Editing a minibinder against SecB

The target is the preprotein translocase subunit SecB from an unclassified Flavonifractor.

Target sequence: MSSTGNVESIVKLKHLYFDKINFWRSGAKVSANDLVLNFTKSYEFNEAHDGCLVRLECNIHDATNAIIRLSVSVTGEFLCSETNLVRRDQLLRKNTLAILFPYVRSQISLVTAQPELVPIVLPPMNIESVFENSEES

Starting binder sequence: GTISLADLIEAFANPKNEKQFEKVIELMKEGSPGLSKDEHLEDYKLFLERYVEDEKLFDERIELFKKLYQ

In silico complex, binder last:
């Protein structure tokens, strides 16, 4: 596709892997309405600050933590060709999460498609909005 | 960031007015900025199919999405 003159990506995903997929259930019934989600993120920038390992983790559990527990964590290695340093930092911290979130969404849906469990499907959303009022790492 | 799944579902599946629905659409556009209107609509349908069982409500949400998406 890039050979056809398509728009060059400023933020490129070079490598991606799930570093954690943990799922446990007691077998008791649970409603999606009874579940709590927790998102965490982390960044490991290279020395040139034009690349970053970005990790996005979603934890899902019932309020008692005794019926169902799910953790999905993905890491992506990104490079950013933006030359403005402030904008480059913003892209590496924000757009990277937007790129990773669909992978987390898909994996959650896949893992929860189990007998006697209705799959958990997260809405398509800007994941950055979840972090705007929380501590960044 | 911690959030109730119920609150997230309610916000996206049952916006209370057109202003809230426009916000939902904006969040979807920001979260997947490379998708077309039809692709965002399909993504929204997949979400709604999971959580909205009332066919009339489902159809109403789809028509409103089409109307407000710009």
């Amino acid at each position: 596709m890039s050979s056809t003159g398509n728009v060059e990506s400023i933020v490129k995903l070079k490598h991606l892997y799930f570093d954690k997929i943990n799922f446990w259930r007691s077998g008791a019934k649970v409603s999606a309405n009874d579940l709590v989600l927790n998102f965490t993120k982390s960044y490991e920038f290279n020395e040139a600050h034009d690349g970053c390992l970005v990790r996005l983790e979603c934890n899902i559990h019932d309020a008692t933590n005794a019926i169902i527990r799910l953790s999905v964590s993905v890491t992506g290695e990104f490079l950013c060709s933006e030359t403005n340093l402030v904008r480059r930092d913003q892209l590496l911290r924000k757009n990277t999460l937007a790129i990773l979130f669909p992978y987390v969404r898909s994996q959650i849906s896949l893992v929860t498609a189990q007998p006697e469990l209705v799959p958990i499907v997260l809405p398509p959303m800007n994941i950055e909005s979840v972090f705007e009022n929380s501590e960044e790492s | 960031g911690t959030i109730s799944l119920a609150d997230l579902i309610e916000a996206f599946a049952n916006p209370k007015n057109e202003k809230q629905f426009e916000k939902v659409i904006e969040l979807m556009k920001e979260g997947s900025p490379g998708l077309s209107k039809d692709e965002h609509l399909e993504d929204y349908k997949l979400f709604l199919e999971r959580y909205v069982e009332d066919e009339k409500l489902f159809d109403e949400r789809i028509e409103l999405f089409k109307k407000l998406y710009q």

All structures and binding outcomes here are computer predictions, not measurements.

The first candidate carries Asp43Leu, in the binder's third helix, an edit predicted to disfavor binding. Asp43 forms a salt bridge with the target's Arg105 and rests against its Pro124. Leucine is similar in size but uncharged, and with it the binder cannot be placed reliably on the target. A plausible reason is that Arg105 loses its acidic partner. The starting sequence remains the working design, the one on which new edits are made.

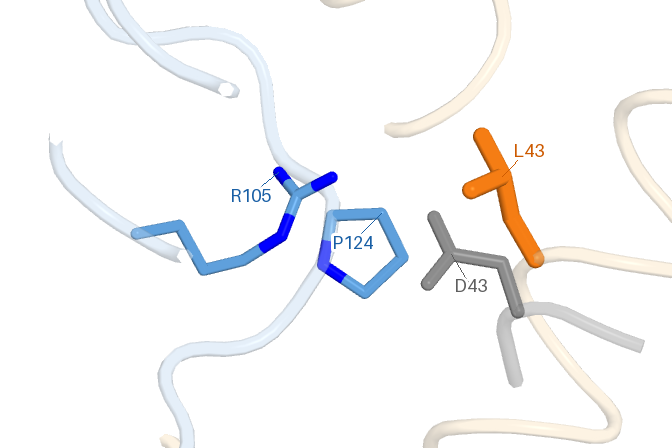
Asp43Leu beside the target's Arg105 and Pro124, with the old side chain in gray, the new one in orange and target residues in blue. Each close-up shows one of several predicted models, with close polar atoms joined by dashes; the description keeps to bonds found in a majority of the models.

Following Leu5Gln and Phe47Arg, the modelled complex is less stable. Leu5, in the binder's first helix, nestles among the target's Ala32, Leu35 and Leu37, while Phe47, in the third, lies along the target's Leu122, Pro123 and Pro124. Both edits bring polar groups to greasy surfaces, which may be why no dependable binding arrangement emerges. Neither is kept.

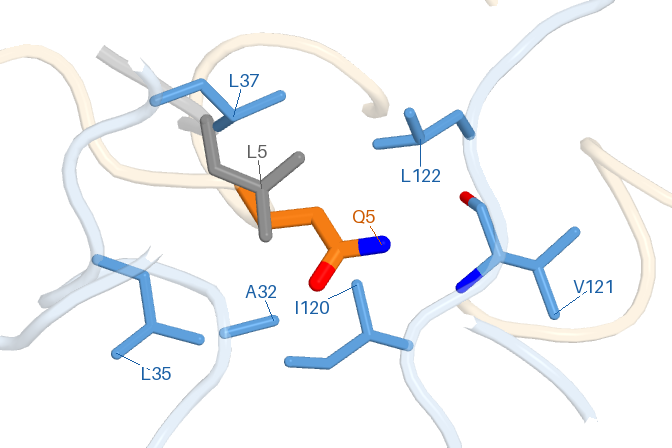
Leu5Gln laid onto the earlier design's pose, near target residues including Ala32, Leu35 and Leu37.

With the working design as the baseline, Leu27Phe and Glu30Lys in the second helix leave predicted affinity about level. Binder position 27 hydrogen bonds to the target's Asn126 through the backbone, which phenylalanine does just as leucine did. Lys30 loses the glutamate's hydrogen bond to Asn126 but still leans against that residue, suggesting that this bond is dispensable. The working design stays as it is.

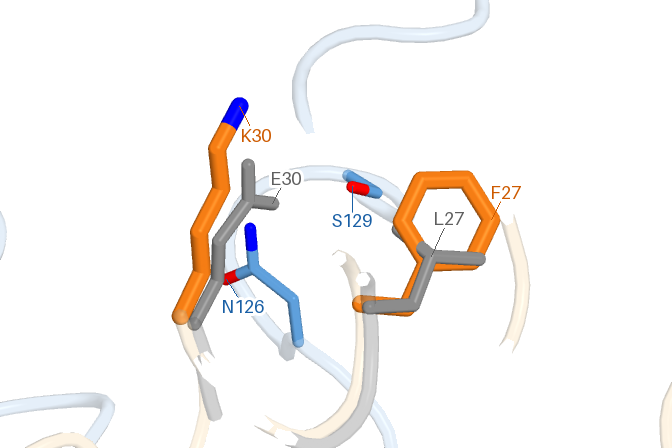
Leu27Phe and Glu30Lys with the target's Asn126 and Ser129.

As I read the prediction, Ser32Glu is a non-event for binding. The serine sits in a binder loop and has no lasting contact with the target. The longer glutamate only grazes the target's Pro102 and Arg105, forming no salt bridge despite its complementary charge. The edit is set aside.

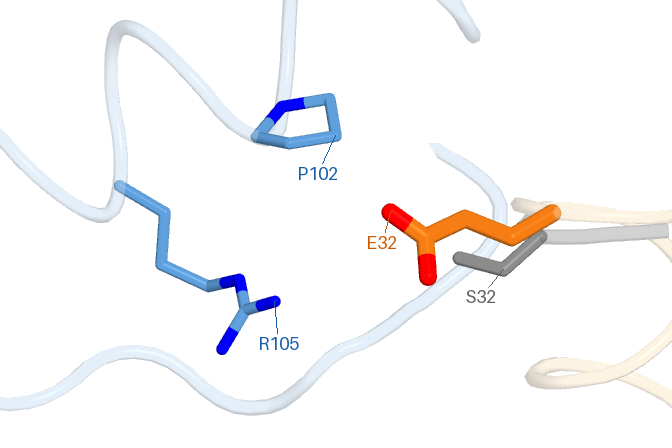
Ser32Glu near the target's Pro102 and Arg105.

Phe12Leu is likely detrimental to predicted binding, relative to the working design. From the binder's first helix, the Phe12 ring covers the target's Pro123 and Met125. With leucine, the binder's placement becomes uncertain. Hydrophobicity alone seems insufficient here, perhaps because a flat aromatic face fits against proline better than a smaller, branched side chain does. Phe12 stays.

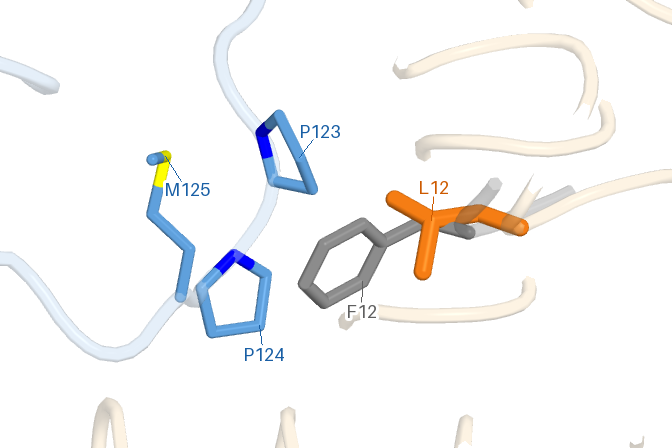
Phe12Leu with the target's Pro123, Pro124 and Met125.

Making Leu5Gly and Asp43Leu together within the binding region is predicted to disfavor binding. Glycine removes the side chain that meets the target's Ala32, Leu35 and Leu37, while the second edit again takes away the charge paired with its Arg105. No trustworthy complex results, and the candidate is dropped. Since Asp43Leu also loses alone, the glycine's own cost is unclear.

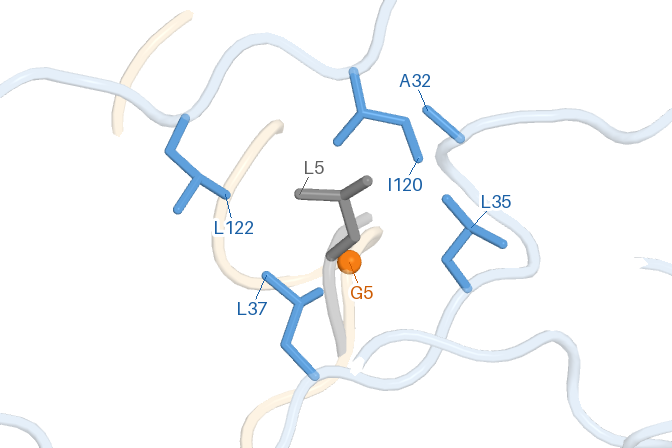
Leu5Gly among the target's Ala32, Leu35, Leu37, Ile120 and Leu122.

After Ile3Glu and Leu5Tyr, the complex is computed to be less stable. Ile3 belongs to the binder's short opening strand, which pairs backbone to backbone with the target at Leu37. Glutamate generally suits strands less well than isoleucine, and tyrosine may crowd the nearby patch that holds the binder's Leu5. The new arrangement is too uncertain to test either idea, and both edits are discarded.

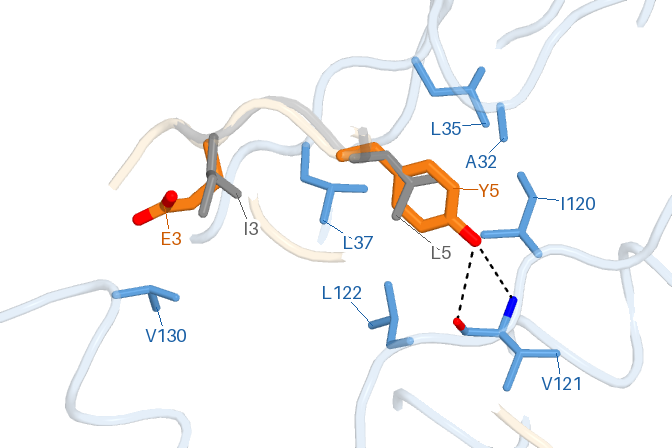
Leu5Tyr and Ile3Glu with target residues including Ala32, Leu35, Leu37 and Val130.

Against the working design, Leu5Phe with Phe47Val lowers predicted affinity. Both positions stay hydrophobic, but the binder gains bulk beside the target's Leu35 and Leu37 and loses it along the target's Leu122 to Pro124. It finds no convincing fit, which suggests that shape matters at one or both sites. The pair is not carried forward.

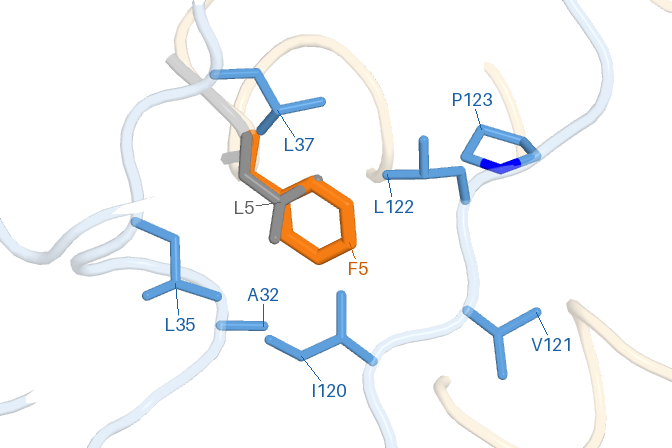
Leu5Phe with target residues including Ala32, Leu35, Leu37 and Leu122.

The way I see it, Leu8Phe with Glu30Leu is a predicted loss for binding. Leu8, in the binder's first helix, shares the target's Pro123 and Met125 with the binder's Phe12, so a second ring may not have room. Leucine at position 30 also cannot make the side-chain hydrogen bond to the target's Asn126. Without a reliable structure the cause stays open, and the working design is unchanged.

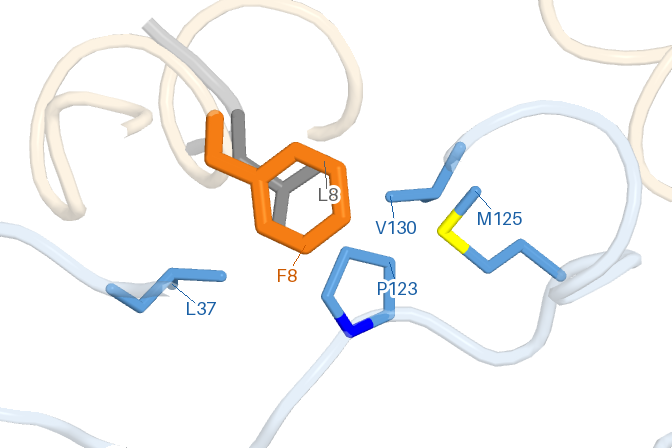
Leu8Phe with the target's Leu37, Pro123, Met125 and Val130.

Phe12Asn with Phe47His is expected to be detrimental to binding, compared with the working design. The two original rings lie against the target's proline-rich stretch from Leu122 to Met125. Their replacements are smaller and more polar, presumably a poorer match for that nonpolar surface, and the binder's position is left in doubt. Both phenylalanines are retained.

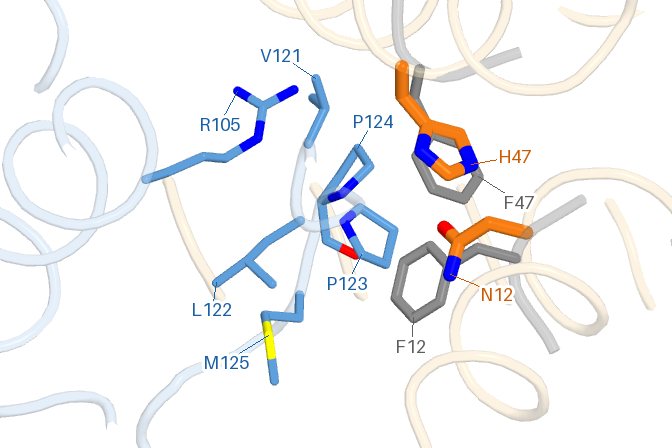
Phe47His and Phe12Asn with the target's Arg105 and Val121 through Met125.

At the interface, Glu30Leu and Asp43Thr together disfavor modelled binding. They remove two acidic binder side chains, one hydrogen bonded to the target's Asn126 and the other paired with its Arg105. Threonine is polar but cannot form a salt bridge, so the result fits the idea that Arg105 needs a negative partner. No clear binding mode is found to confirm that, and the candidate is dropped.

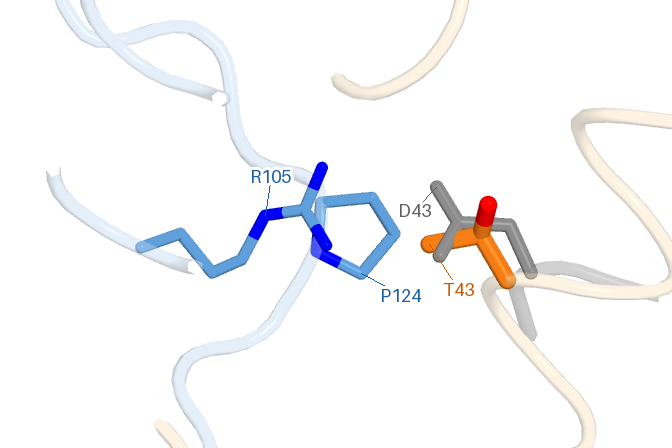
Asp43Thr beside the target's Arg105 and Pro124.

Following Ala6Gly, in the first helix, the predicted complex is more stable. The alanine rests on the target's Asn33, whereas glycine only brushes its Ala32, Asn33 and Leu35. Nearby, the binder's Gly1 trades a hydrogen bond with the target's Phe39 for one with Asn38. These contacts do not clearly explain the gain. Ala6Gly enters the working design.

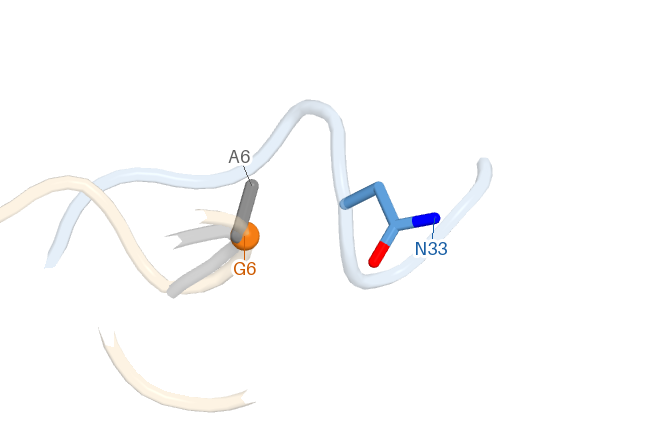
Ala6Gly next to the target's Asn33.

With that new baseline, Leu27Asp and Arg50Gln raise predicted affinity by a large margin. In place of a bond between backbones, the binder's Asp27 uses its side chain to hydrogen bond to the backbone of the target's Asn126. It also settles against that residue, while the binder's Glu30 ceases to. In the third helix, Gln50 keeps the arginine's contact with the target's Val121 and makes a hydrogen bond to the Pro119 backbone, one that Arg50 has in the starting design but lacks after Ala6Gly.

Both side chains may be well sized to reach exposed target backbone, though neither edit can be credited separately. Both are carried forward.

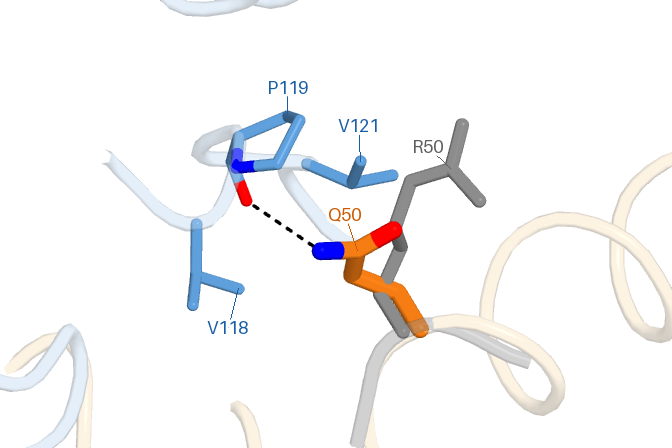
Arg50Gln with the target's Val118, Pro119 and Val121.

To my eye, combining Ser32Glu and Asp43Leu is a gain for predicted binding. Where the serine made no lasting contact, the binder's Glu32 now forms the salt bridge with the target's Arg105 and touches its Pro124. Leu43 gives up that bridge and lies against both residues. Among other shifts, the binder's Thr2 gains a hydrogen bond to the target's Asn38, and the binder's His40 meets Pro124 as Phe47 moves off it toward the target's Val121.

On the starting sequence, one of these edits was neutral and the other harmful. The likely explanation is a handover: once glutamate supplies the charge, position 43 is free to be hydrophobic. The edits adopted in between may also contribute. The pair joins the working design.

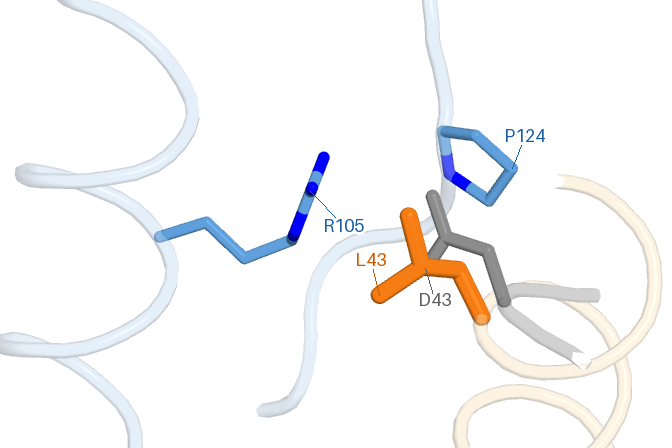
Asp43Leu with the target's Arg105 and Pro124.

Relative to the working design, Phe47Ala is predicted to be strongly detrimental to binding. The ring spans the target's Val121, Leu122 and Pro123, and alanine holds on to none of them. Contacts shift elsewhere too, with the binder's Phe12 leaving the target's Met125 and its Thr2 losing the bond to Asn38. Because this edit comes alone, it is the clearest sign that Phe47 anchors the interface. The phenylalanine stays.

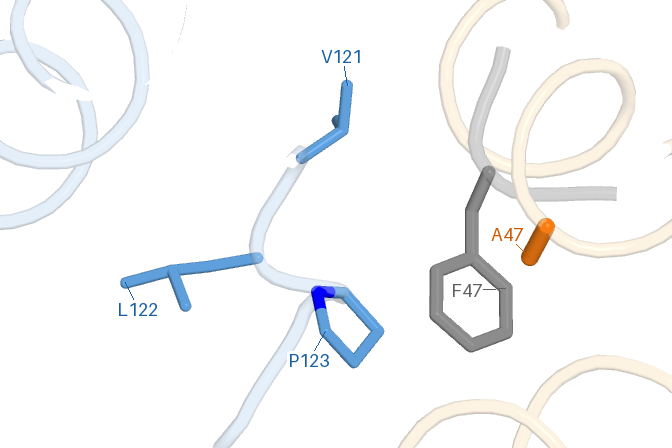
Phe47Ala with the target's Val121, Leu122 and Pro123.

Phe12Tyr and Leu35Lys, made together in the binder, are predicted to favor binding. Tyr12 keeps an aromatic ring on the target's Pro123 and, though it no longer covers Met125, adds a hydrogen bond to the Pro124 backbone. Binder position 35, in a loop, goes from having no regular contact to holding a positive charge near the target's Arg105, which would normally be unfavorable. The binder's Asp27 also loses hydrogen bonds to the target's Asn126 and Ser129. The tyrosine hydroxyl is a plausible source of the gain, but it is not tested alone. Both edits are kept.

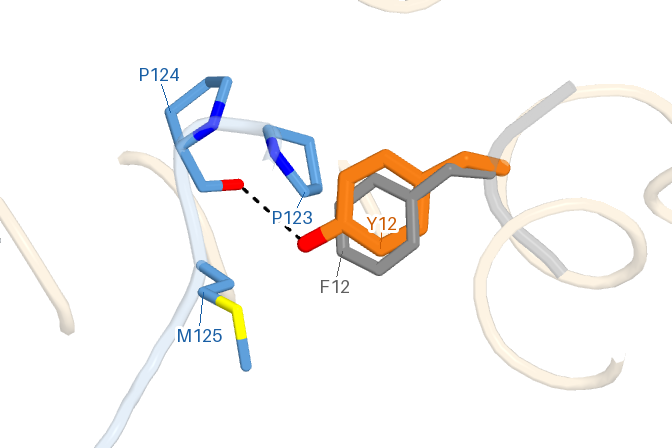
Phe12Tyr with the target's Pro123, Pro124 and Met125.

Following Ser4Thr and Leu46Ile, the modelled complex is about equally stable. In the binder's opening strand, Thr4 skims the target's Val36 and Leu37 as well as the Asn33 and Leu35 that serine reached. In the third helix, Ile46 has the same faint contact with the target's Val121 as leucine. These conservative edits at the margins appear to matter little, and they are not adopted.

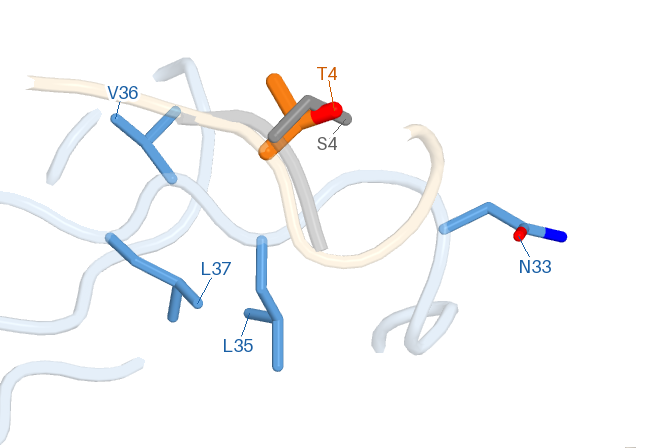
Ser4Thr with the target's Asn33, Leu35, Val36 and Leu37.

Taking the working design as the baseline, Glu32Ser and Leu43Asp, which restore the starting residues, lower predicted affinity. The serine gives up the glutamate's salt bridge with the target's Arg105, its contact with Pro124 and its hydrogen bond to the Met125 backbone. The binder's Asp43 touches Pro124 but does not recover its original bridge. Arg105 is left without either acidic partner, which probably contributes to the loss, so Glu32 and Leu43 remain.

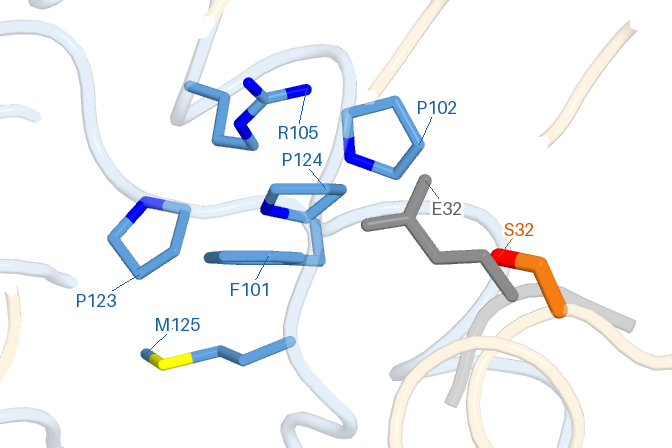
Glu32Ser with target residues including Arg105, Pro124 and Met125.

The best design overall carries Ala6Gly, Phe12Tyr, Leu27Asp, Ser32Glu, Leu35Lys, Asp43Leu and Arg50Gln. It is predicted to bind far better than the starting design, and its interface is modelled with confidence.

Final binder sequence: GTISLGDLIEAYANPKNEKQFEKVIEDMKEGEPGKSKDEHLELYKLFLEQYVEDEKLFDERIELFKKLYQ

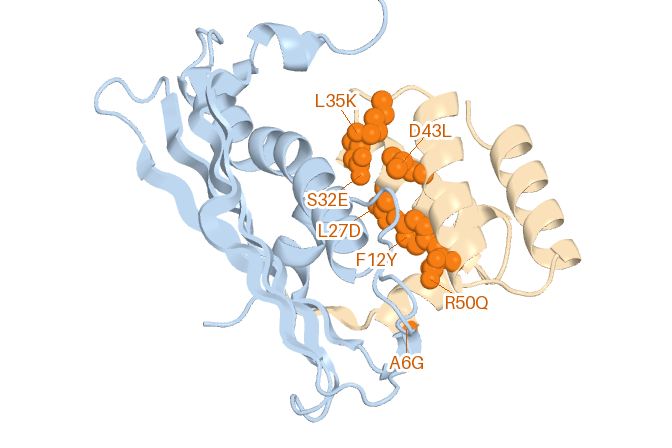
The whole final complex, with the target in pale blue, the binder in pale orange and the side chains that differ from the start as orange spheres.

For this target, the predictions favor aromatic rings against the stretch from Val121 to Met125. That means phenylalanine at binder position 47, and phenylalanine or tyrosine at 12, where tyrosine can also bond to the target's backbone. They favor an acidic side chain that reaches the target's Arg105 as well, with glutamate at binder position 32 plus leucine at 43 preferred to serine plus aspartate.

Around that core, the favored binder pairs its opening strand with the target's Leu37 to Phe39, with isoleucine at position 3, leucine at 5 and glycine at 6. Aspartate at 27 and glutamine at 50 are favored as a pair. The binder's Leu8, Met28 and Tyr51 add packing along the proline-rich stretch, though the last two are never varied.

The predictions argue against replacing the rings at binder positions 12 and 47 with small or aliphatic side chains, and against removing the charge that faces the target's Arg105 without supplying another. Every candidate that replaces the binder's Leu5 also fares worse, but always with a second edit present, so keeping that leucine is a sensible precaution rather than a demonstrated requirement.